# Reading a minibinder's interface with CutA

The target is the divalent-cation tolerance protein CutA from the PVC group of bacteria. The site comprises two helices and their neighboring loops, and the starting design is a 73-residue helical minibinder.

Target sequence: MRSSNLIVVQTTVASAKAARSLAKAIVQARLAACIQVSRIHSTYRWRNRIEHAAEWLLTAKTRRASAKALMAFIRRHHPYEVPEIVAFNIAHTSRAYGAWVLAETKP

Starting binder: SDAEDLRLFRRSVRRARRALRLLRAGDGGARRAFRRFEREINDNFVLFALKFGSAYPALLAQYREARRLVDAQ

Backbone model:
Amino acid sequence: MRSSNLIVVQTTVASAKAARSLAKAIVQARLAACIQVSRIHSTYRWRNRIEHAAEWLLTAKTRRASAKALMAFIRRHHPYEVPEIVAFNIAHTSRAYGAWVLAETKP
Amino acid sequence: SDAEDLRLFRRSVRRARRALRLLRAGDGGARRAFRRFEREINDNFVLFALKFGSAYPALLAQYREARRLVDAQ
């Protein structure tokens, strides 16, 4: 089933503790129903060098109407002034899962 | 305790401001000074922002300014 009202928001932090603290705060505020935390390795160019970093990726499932508030919340509480914050539309969910996401987030 | 967390936050901000002064002076030790405490700051900033961000917005802003300059390197 196509879902036009559900969205994924992602951000990264440099430590597992920061990831846990941010994920808990987001769910407690009902800005997302679920945050999945993954350990990742990033490769990027910075000041003409190729850099490598171990990071923690947070993947939040929420309602589209909450996206602006969620992204602002992440920015307000993020250790970086310009954090990585990206969003993706959720094309499809099962009905039960989509309903659960809507039930656990603020309208 | 909140008092202990606030003392840690104030200390972390002072150390970030020191690193900023070293960067402005062109001191080669600035990055090393900031990195020495980077793990602690990365671990605790979210908690500090949640607990103290509205009560101490200037303190939070001072840290972010220093962090921005380090991130720009």

All structures and binding outcomes here come from computation, not measurement. Every substitution is in the binder, and each mutant is compared with the parent sequence, the best design up to that point.

## 1. Position 73

Is it true that changing glutamine 73 to serine would leave binding unaffected?

Result: Yes, predicted binding is essentially the same, and the parent sequence stays. Either residue, at the binder's very end, only grazes target Arg47.

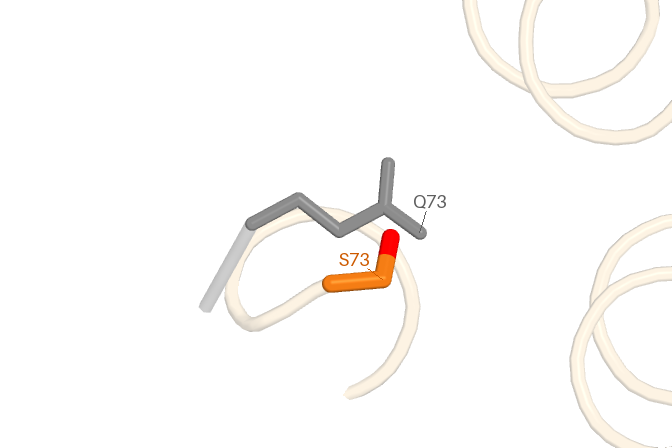
Glutamine 73 to serine, with the old binder overlaid on the new pose, the old side chain gray and the new orange; target residues, elsewhere blue, are too distant to appear. Only one of the repeated predictions is pictured each time, with dashes for its possible hydrogen bonds; the description keeps to bonds found in a majority of the models.

## 2. Position 60

What does leucine 60 to methionine do to the interaction?

Result: Nothing notable is predicted, so leucine stays. Neither side chain touches CutA steadily, and a new hydrogen bond from binder Arg67 to the backbone of target Pro79 brings no evident benefit.

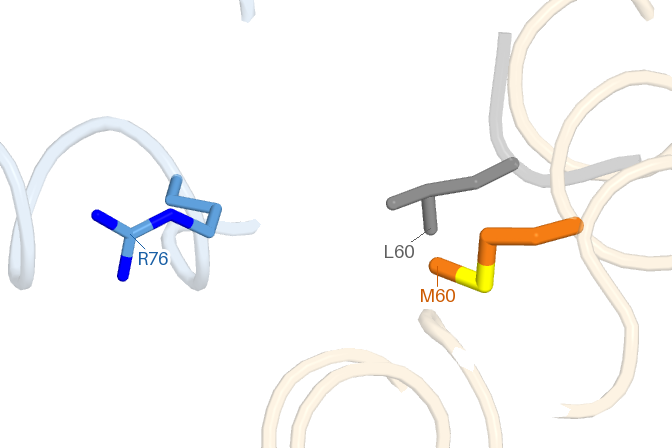
Leucine 60 to methionine, near target Arg76.

## 3. Positions 63 and 70

Which binds more strongly, the parent sequence or a mutant with tyrosine 63 to phenylalanine and valine 70 to phenylalanine?

Result: The mutant is predicted to be stronger, and both substitutions carry forward. Neither position contacts CutA steadily before or after, although binder Arg64 now rests against target Glu81. The effect may be indirect, through the seating of the binder's third helix, and neither substitution can be credited alone.

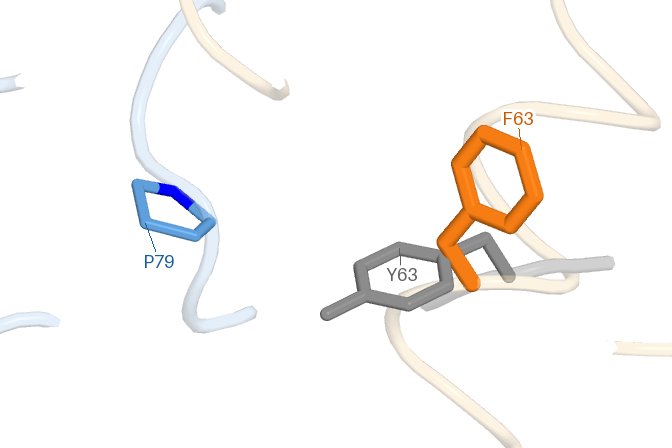
Tyrosine 63 to phenylalanine, near target Pro79.

## 4. Position 64

Would arginine 64 to glutamine leave binding unaffected?

Result: No, predicted binding drops, and arginine stays. From the third helix, it hydrogen-bonds to the backbone of target Arg75, Arg76 and His78 and lies against Glu81. Glutamine keeps none of these contacts, probably because it is shorter and has fewer hydrogen-bond donors.

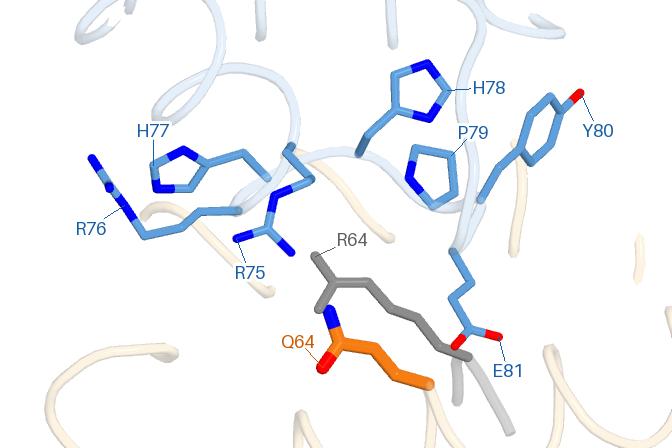
Arginine 64 to glutamine, beside target Arg75 through Glu81.

## 5. Position 46

How does valine 46 to glutamine affect the interaction?

Result: It greatly loosens the predicted interaction and is discarded. Valine, on the binder's second helix, nestles against target Ala18, Ser21 and Leu22. The mutant cannot be placed reliably, suggesting that this largely nonpolar patch disfavors a longer, polar side chain.

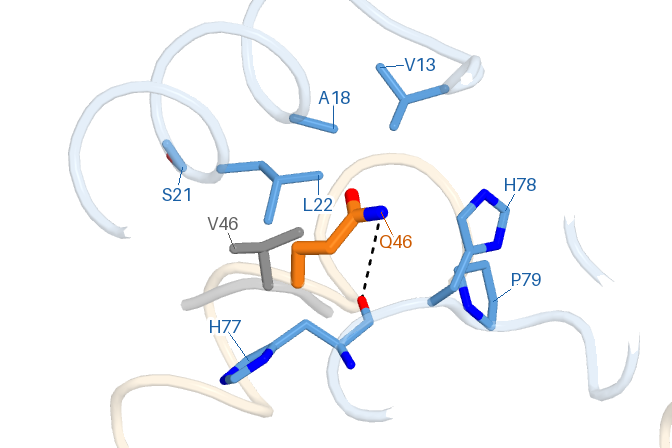
Valine 46 to glutamine, with target residues including Ala18, Ser21 and Leu22.

## 6. Positions 45 and 64

How does phenylalanine 45 to leucine, paired with arginine 64 to alanine, rank against the parent sequence?

Result: The parent sequence is predicted to bind far more strongly and stays. Its Phe45 lies against target His77, His78 and Pro79, while its Arg64 bonds to the nearby target backbone. With both replaced, no dependable bound arrangement emerges, and their shares of the loss are unclear.

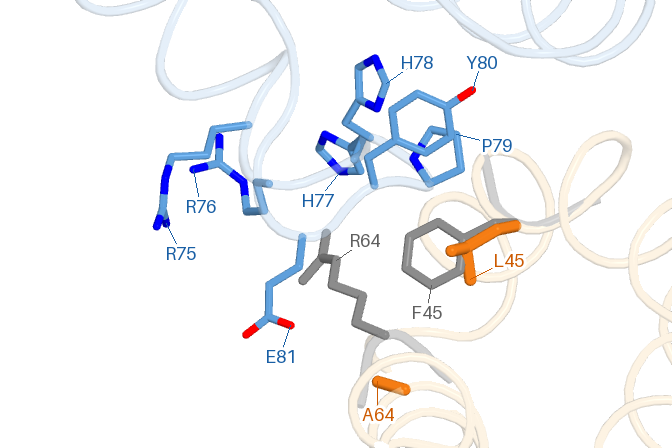
Phenylalanine 45 to leucine and arginine 64 to alanine, beside target Arg75 through Glu81.

## 7. Positions 64 and 68

Is binding unaffected by arginine 64 to methionine together with arginine 68 to glutamate?

Result: No, predicted binding falls sharply, and neither is kept. Methionine cannot make Arg64's side-chain hydrogen bonds, and glutamate might repel target Glu81, with which binder Arg68 forms a salt bridge. These are inferences, since the mutant's placement is uncertain.

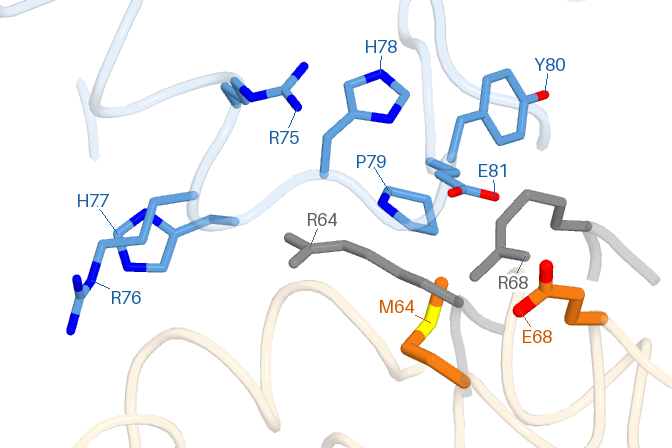
Arginine 64 to methionine and arginine 68 to glutamate, beside target Arg75 through Glu81.

## 8. Position 45

What does phenylalanine 45 to methionine do to the interaction?

Result: It loosens the modelled interaction severely and is dropped. The mutant has no convincing fit on CutA. Methionine is hydrophobic too, so target His77, His78 and Pro79 seem to favor a flat, rigid ring in particular.

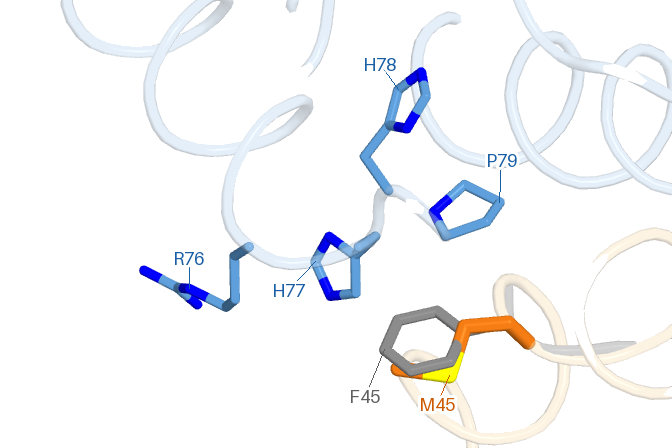
Phenylalanine 45 to methionine, beside target Arg76 through Pro79.

## 9. Position 41

Which binds more strongly, the isoleucine 41 to phenylalanine mutant or the parent sequence?

Result: The mutant is computed to be stronger and becomes the parent sequence. Isoleucine has no lasting target contact, whereas phenylalanine reaches target Pro79, plausibly a favorable pairing of aromatic ring and proline. Binder Arg64 trades backbone hydrogen bonds at target Arg75 and Arg76 for one at Pro79, and binder Arg67 leaves target Tyr80.

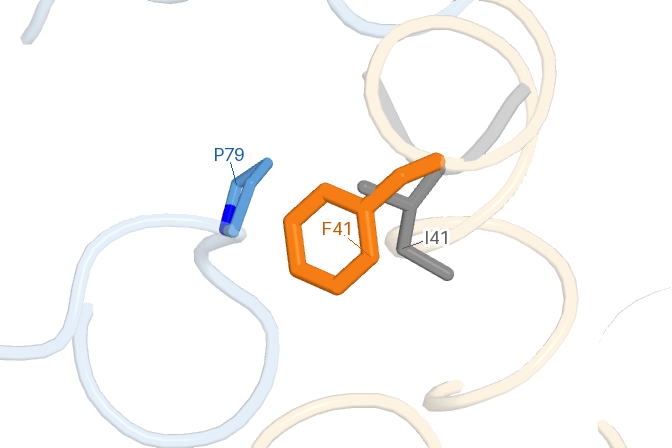
Isoleucine 41 to phenylalanine, near target Pro79.

## 10. Position 45

Is it true that phenylalanine 45 to tryptophan would leave binding unaffected?

Result: No, predicted binding rises, and tryptophan carries forward. It keeps the contacts with target His77, His78 and Pro79 and adds Ala18 and Leu22. The larger ring system apparently bridges the two target helices while preserving the aromatic face that methionine and leucine lack.

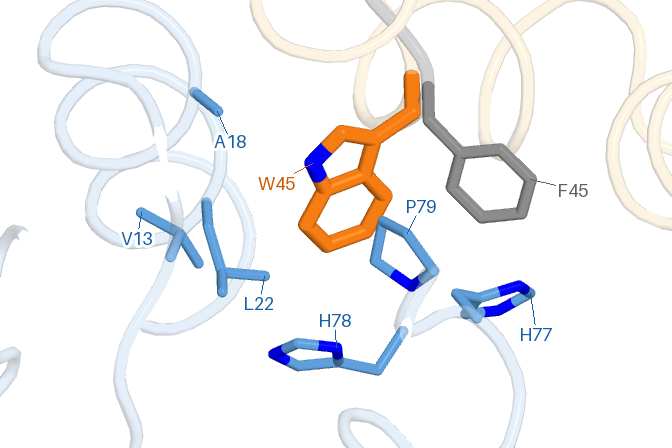
Phenylalanine 45 to tryptophan, among target Val13, Ala18, Leu22 and His77 through Pro79.

## 11. Position 49

How does alanine 49 to methionine affect the interaction?

Result: The predicted interaction is much looser, so alanine stays. Both residues touch target His77, but binder Trp45 loses target Ala18, Leu22 and His77. The extra bulk may unseat the tryptophan, and new contacts, including its hydrogen bond to the target's His78 backbone, do not compensate.

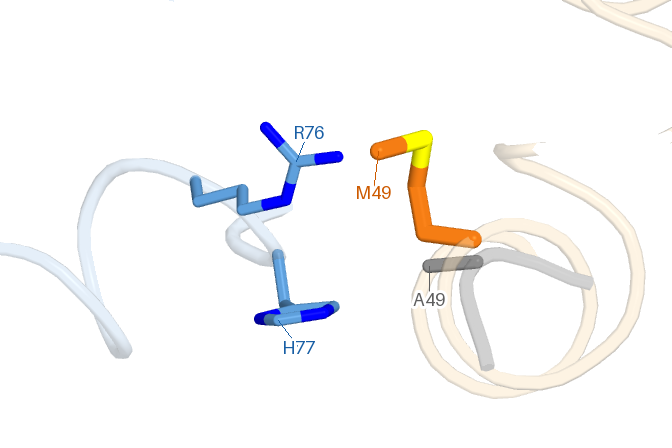
Alanine 49 to methionine, near target Arg76 and His77.

## 12. Positions 49 and 67

How does alanine 49 to methionine plus arginine 67 to lysine rank against the parent sequence?

Result: The parent sequence is expected to bind far more strongly and remains. Binder position 49 shifts from target His77 to Arg76, and binder Trp45 loses the same contacts as with methionine alone. Lysine, which like the arginine makes no steady target contact, offers no rescue.

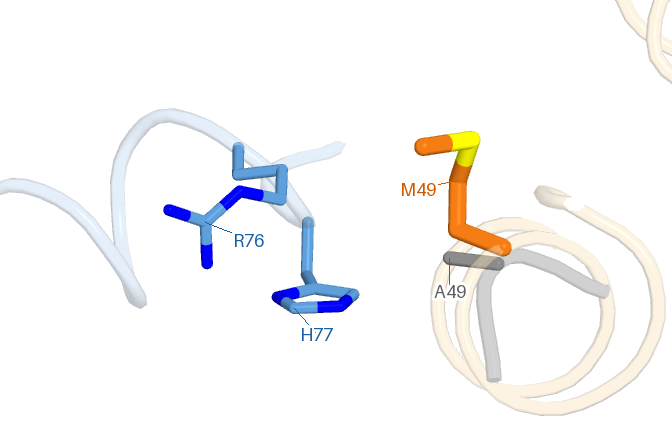
Alanine 49 to methionine in the double mutant, near target Arg76 and His77.

## 13. Positions 43 and 71

Would aspartate 43 to lysine with aspartate 71 to serine leave binding unaffected?

Result: No, predicted binding drops, and the pair is discarded. Binder Asp43 hydrogen-bonds to target Ser15 and lies against Lys17, while lysine only brushes that area, perhaps repelled by the like charge. Binder Ser71 turns a glancing contact with target Arg47 into a backbone hydrogen bond, but the two effects are not separated.

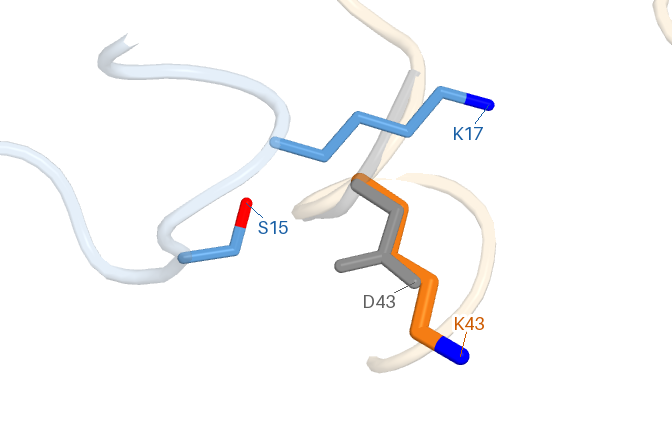
Aspartate 43 to lysine, near target Ser15 and Lys17.

## 14. Position 67

What does arginine 67 to lysine do on its own?

Result: It greatly loosens the predicted interaction, so arginine stays. Neither residue holds a target contact, yet binder Trp45 again loses target Ala18, Leu22 and His77. The contacts do not explain how so conservative a substitution causes this.

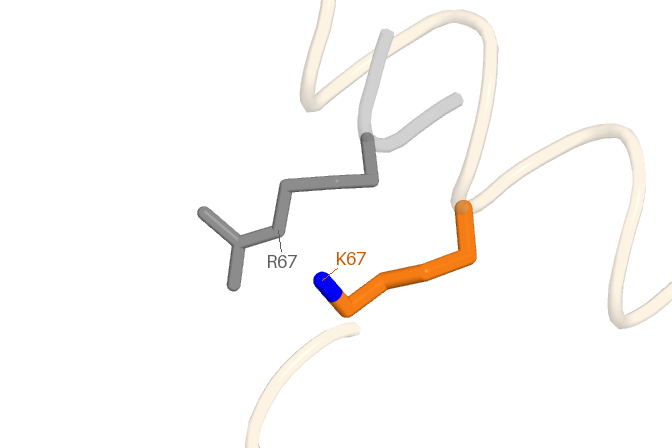
Arginine 67 to lysine, with no target residue near enough to draw.

## 15. Positions 42 and 45

Which binds more strongly, the parent sequence or a mutant with asparagine 42 to valine and tryptophan 45 to leucine?

Result: The parent sequence, by a wide predicted margin, so it stays. Its Asn42 touches target Ala14 and its Trp45 spans the site, whereas the mutant has no trustworthy placement. Losing the aromatic ring is a plausible cause, though valine may contribute.

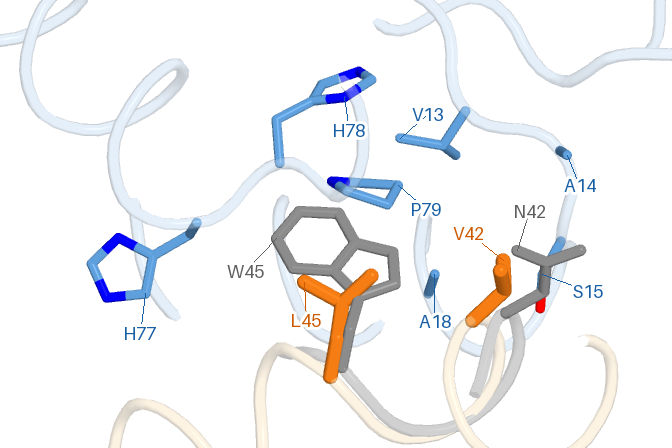
Asparagine 42 to valine and tryptophan 45 to leucine, with target residues including Ala14, Ala18 and His77 through Pro79.

## 16. Positions 54 and 58

Is binding unaffected by serine 54 to glutamate together with alanine 58 to glutamate?

Result: No, modelled binding weakens, and neither is kept. Neither position contacts CutA steadily before or after, but binder Trp45 loses target Ala18, Leu22 and His77. Any link between the added negative charges and that shift is unexplained.

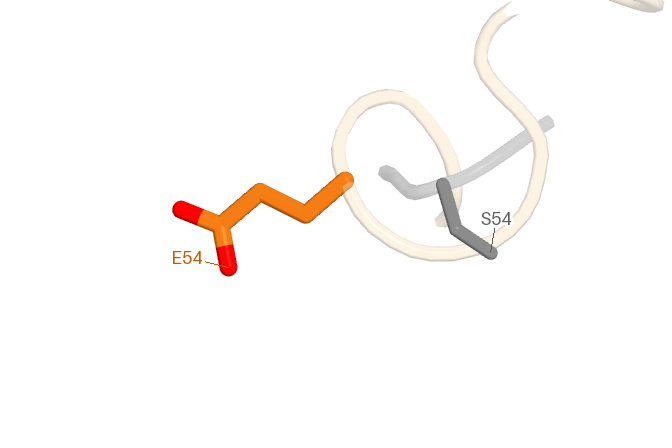
Serine 54 to glutamate, with no target residue near enough to draw.

## 17. Position 41

What does returning phenylalanine 41 to isoleucine do to the interaction?

Result: It loosens the predicted interaction drastically, and phenylalanine stays. Without this ring against target Pro79, the binder cannot be positioned reliably. Earlier designs with binder Phe45 accommodate isoleucine, so Trp45 may depend on Phe41, one helical turn away.

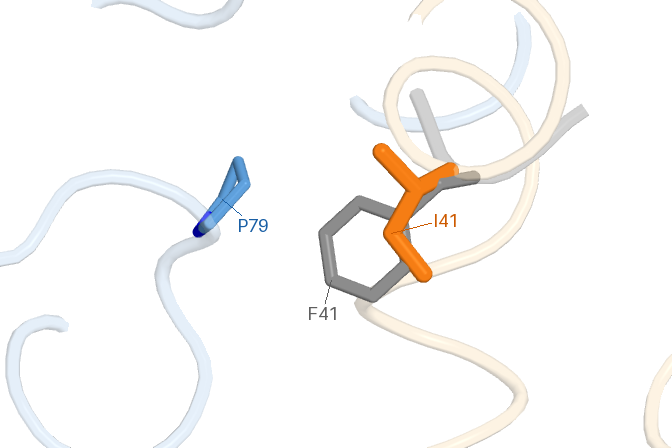
Phenylalanine 41 to isoleucine, near target Pro79.

## 18. Positions 41 and 44

How does phenylalanine 41 to threonine plus asparagine 44 to alanine rank against the parent sequence?

Result: The parent sequence is predicted to be far stronger and is retained. The mutant, whose bound arrangement is uncertain, lacks both a ring that meets target Pro79 and the asparagine that hydrogen-bonds to target Lys17. The ring's loss might suffice, so the importance of binder Asn44 is unresolved.

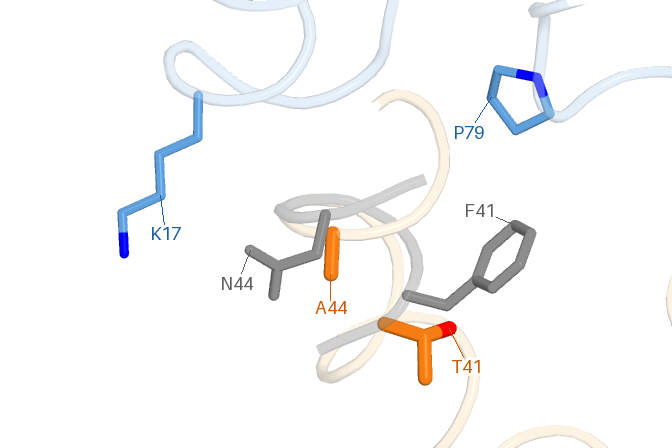
Phenylalanine 41 to threonine and asparagine 44 to alanine, near target Lys17 and Pro79.

## 19. Position 43

Would aspartate 43 to arginine leave binding unaffected?

Result: No, predicted binding falls steeply, and aspartate stays. No reliable complex emerges. As with lysine, a long, positive side chain probably suits target Ser15 and Lys17 less well than a short, negative hydrogen-bond acceptor.

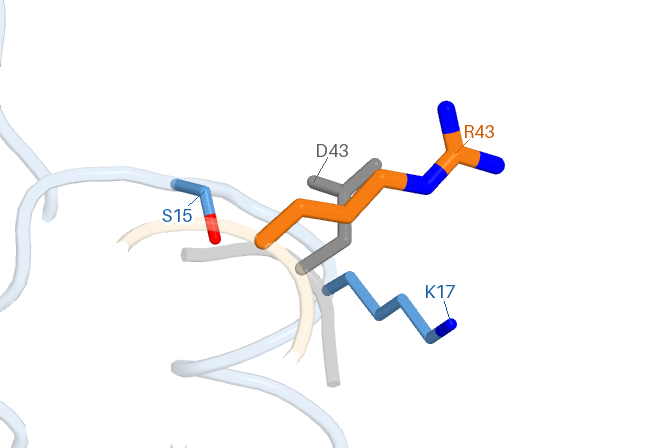
Aspartate 43 to arginine, near target Ser15 and Lys17.

## What does CutA want from a binder?

The best design is mutant 10, predicted to bind far better than the start. It combines isoleucine 41, tyrosine 63 and valine 70 to phenylalanine with phenylalanine 45 to tryptophan.

Final binder: SDAEDLRLFRRSVRRARRALRLLRAGDGGARRAFRRFEREFNDNWVLFALKFGSAYPALLAQFREARRLFDAQ

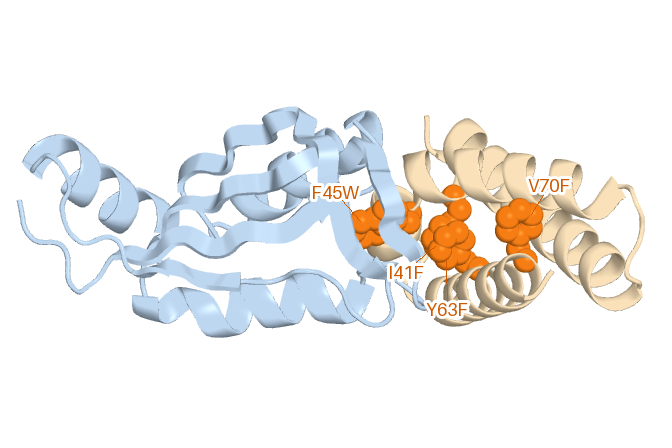
The final complex, with CutA pale blue, the binder pale orange and side chains that differ from the start as orange spheres.

This interface is modelled with confidence. On the binder's second helix, the predictions favor aromatic rings at 41 and 45: phenylalanine against target Pro79, and tryptophan reaching from there to target Ala18 and Leu22. Beside them they favor compact, nonpolar Val46 and Ala49, with binder Asp43 facing target Ser15 and Lys17.

On the third helix, they favor Arg64, which hydrogen-bonds to the target backbone from His78 to Tyr80. Binder Arg68 pairs with target Glu81, and binder Phe63 touches target Pro79 in the final model, though neither position is tested alone.

The predictions argue against nonaromatic residues at binder positions 41 and 45, a long polar residue at 46, bulk at 49, positive charge at 43 and losing Arg64. They also favor keeping Arg67 and avoiding paired glutamates at 54 and 58, even though these positions make no steady contact with CutA in the final design.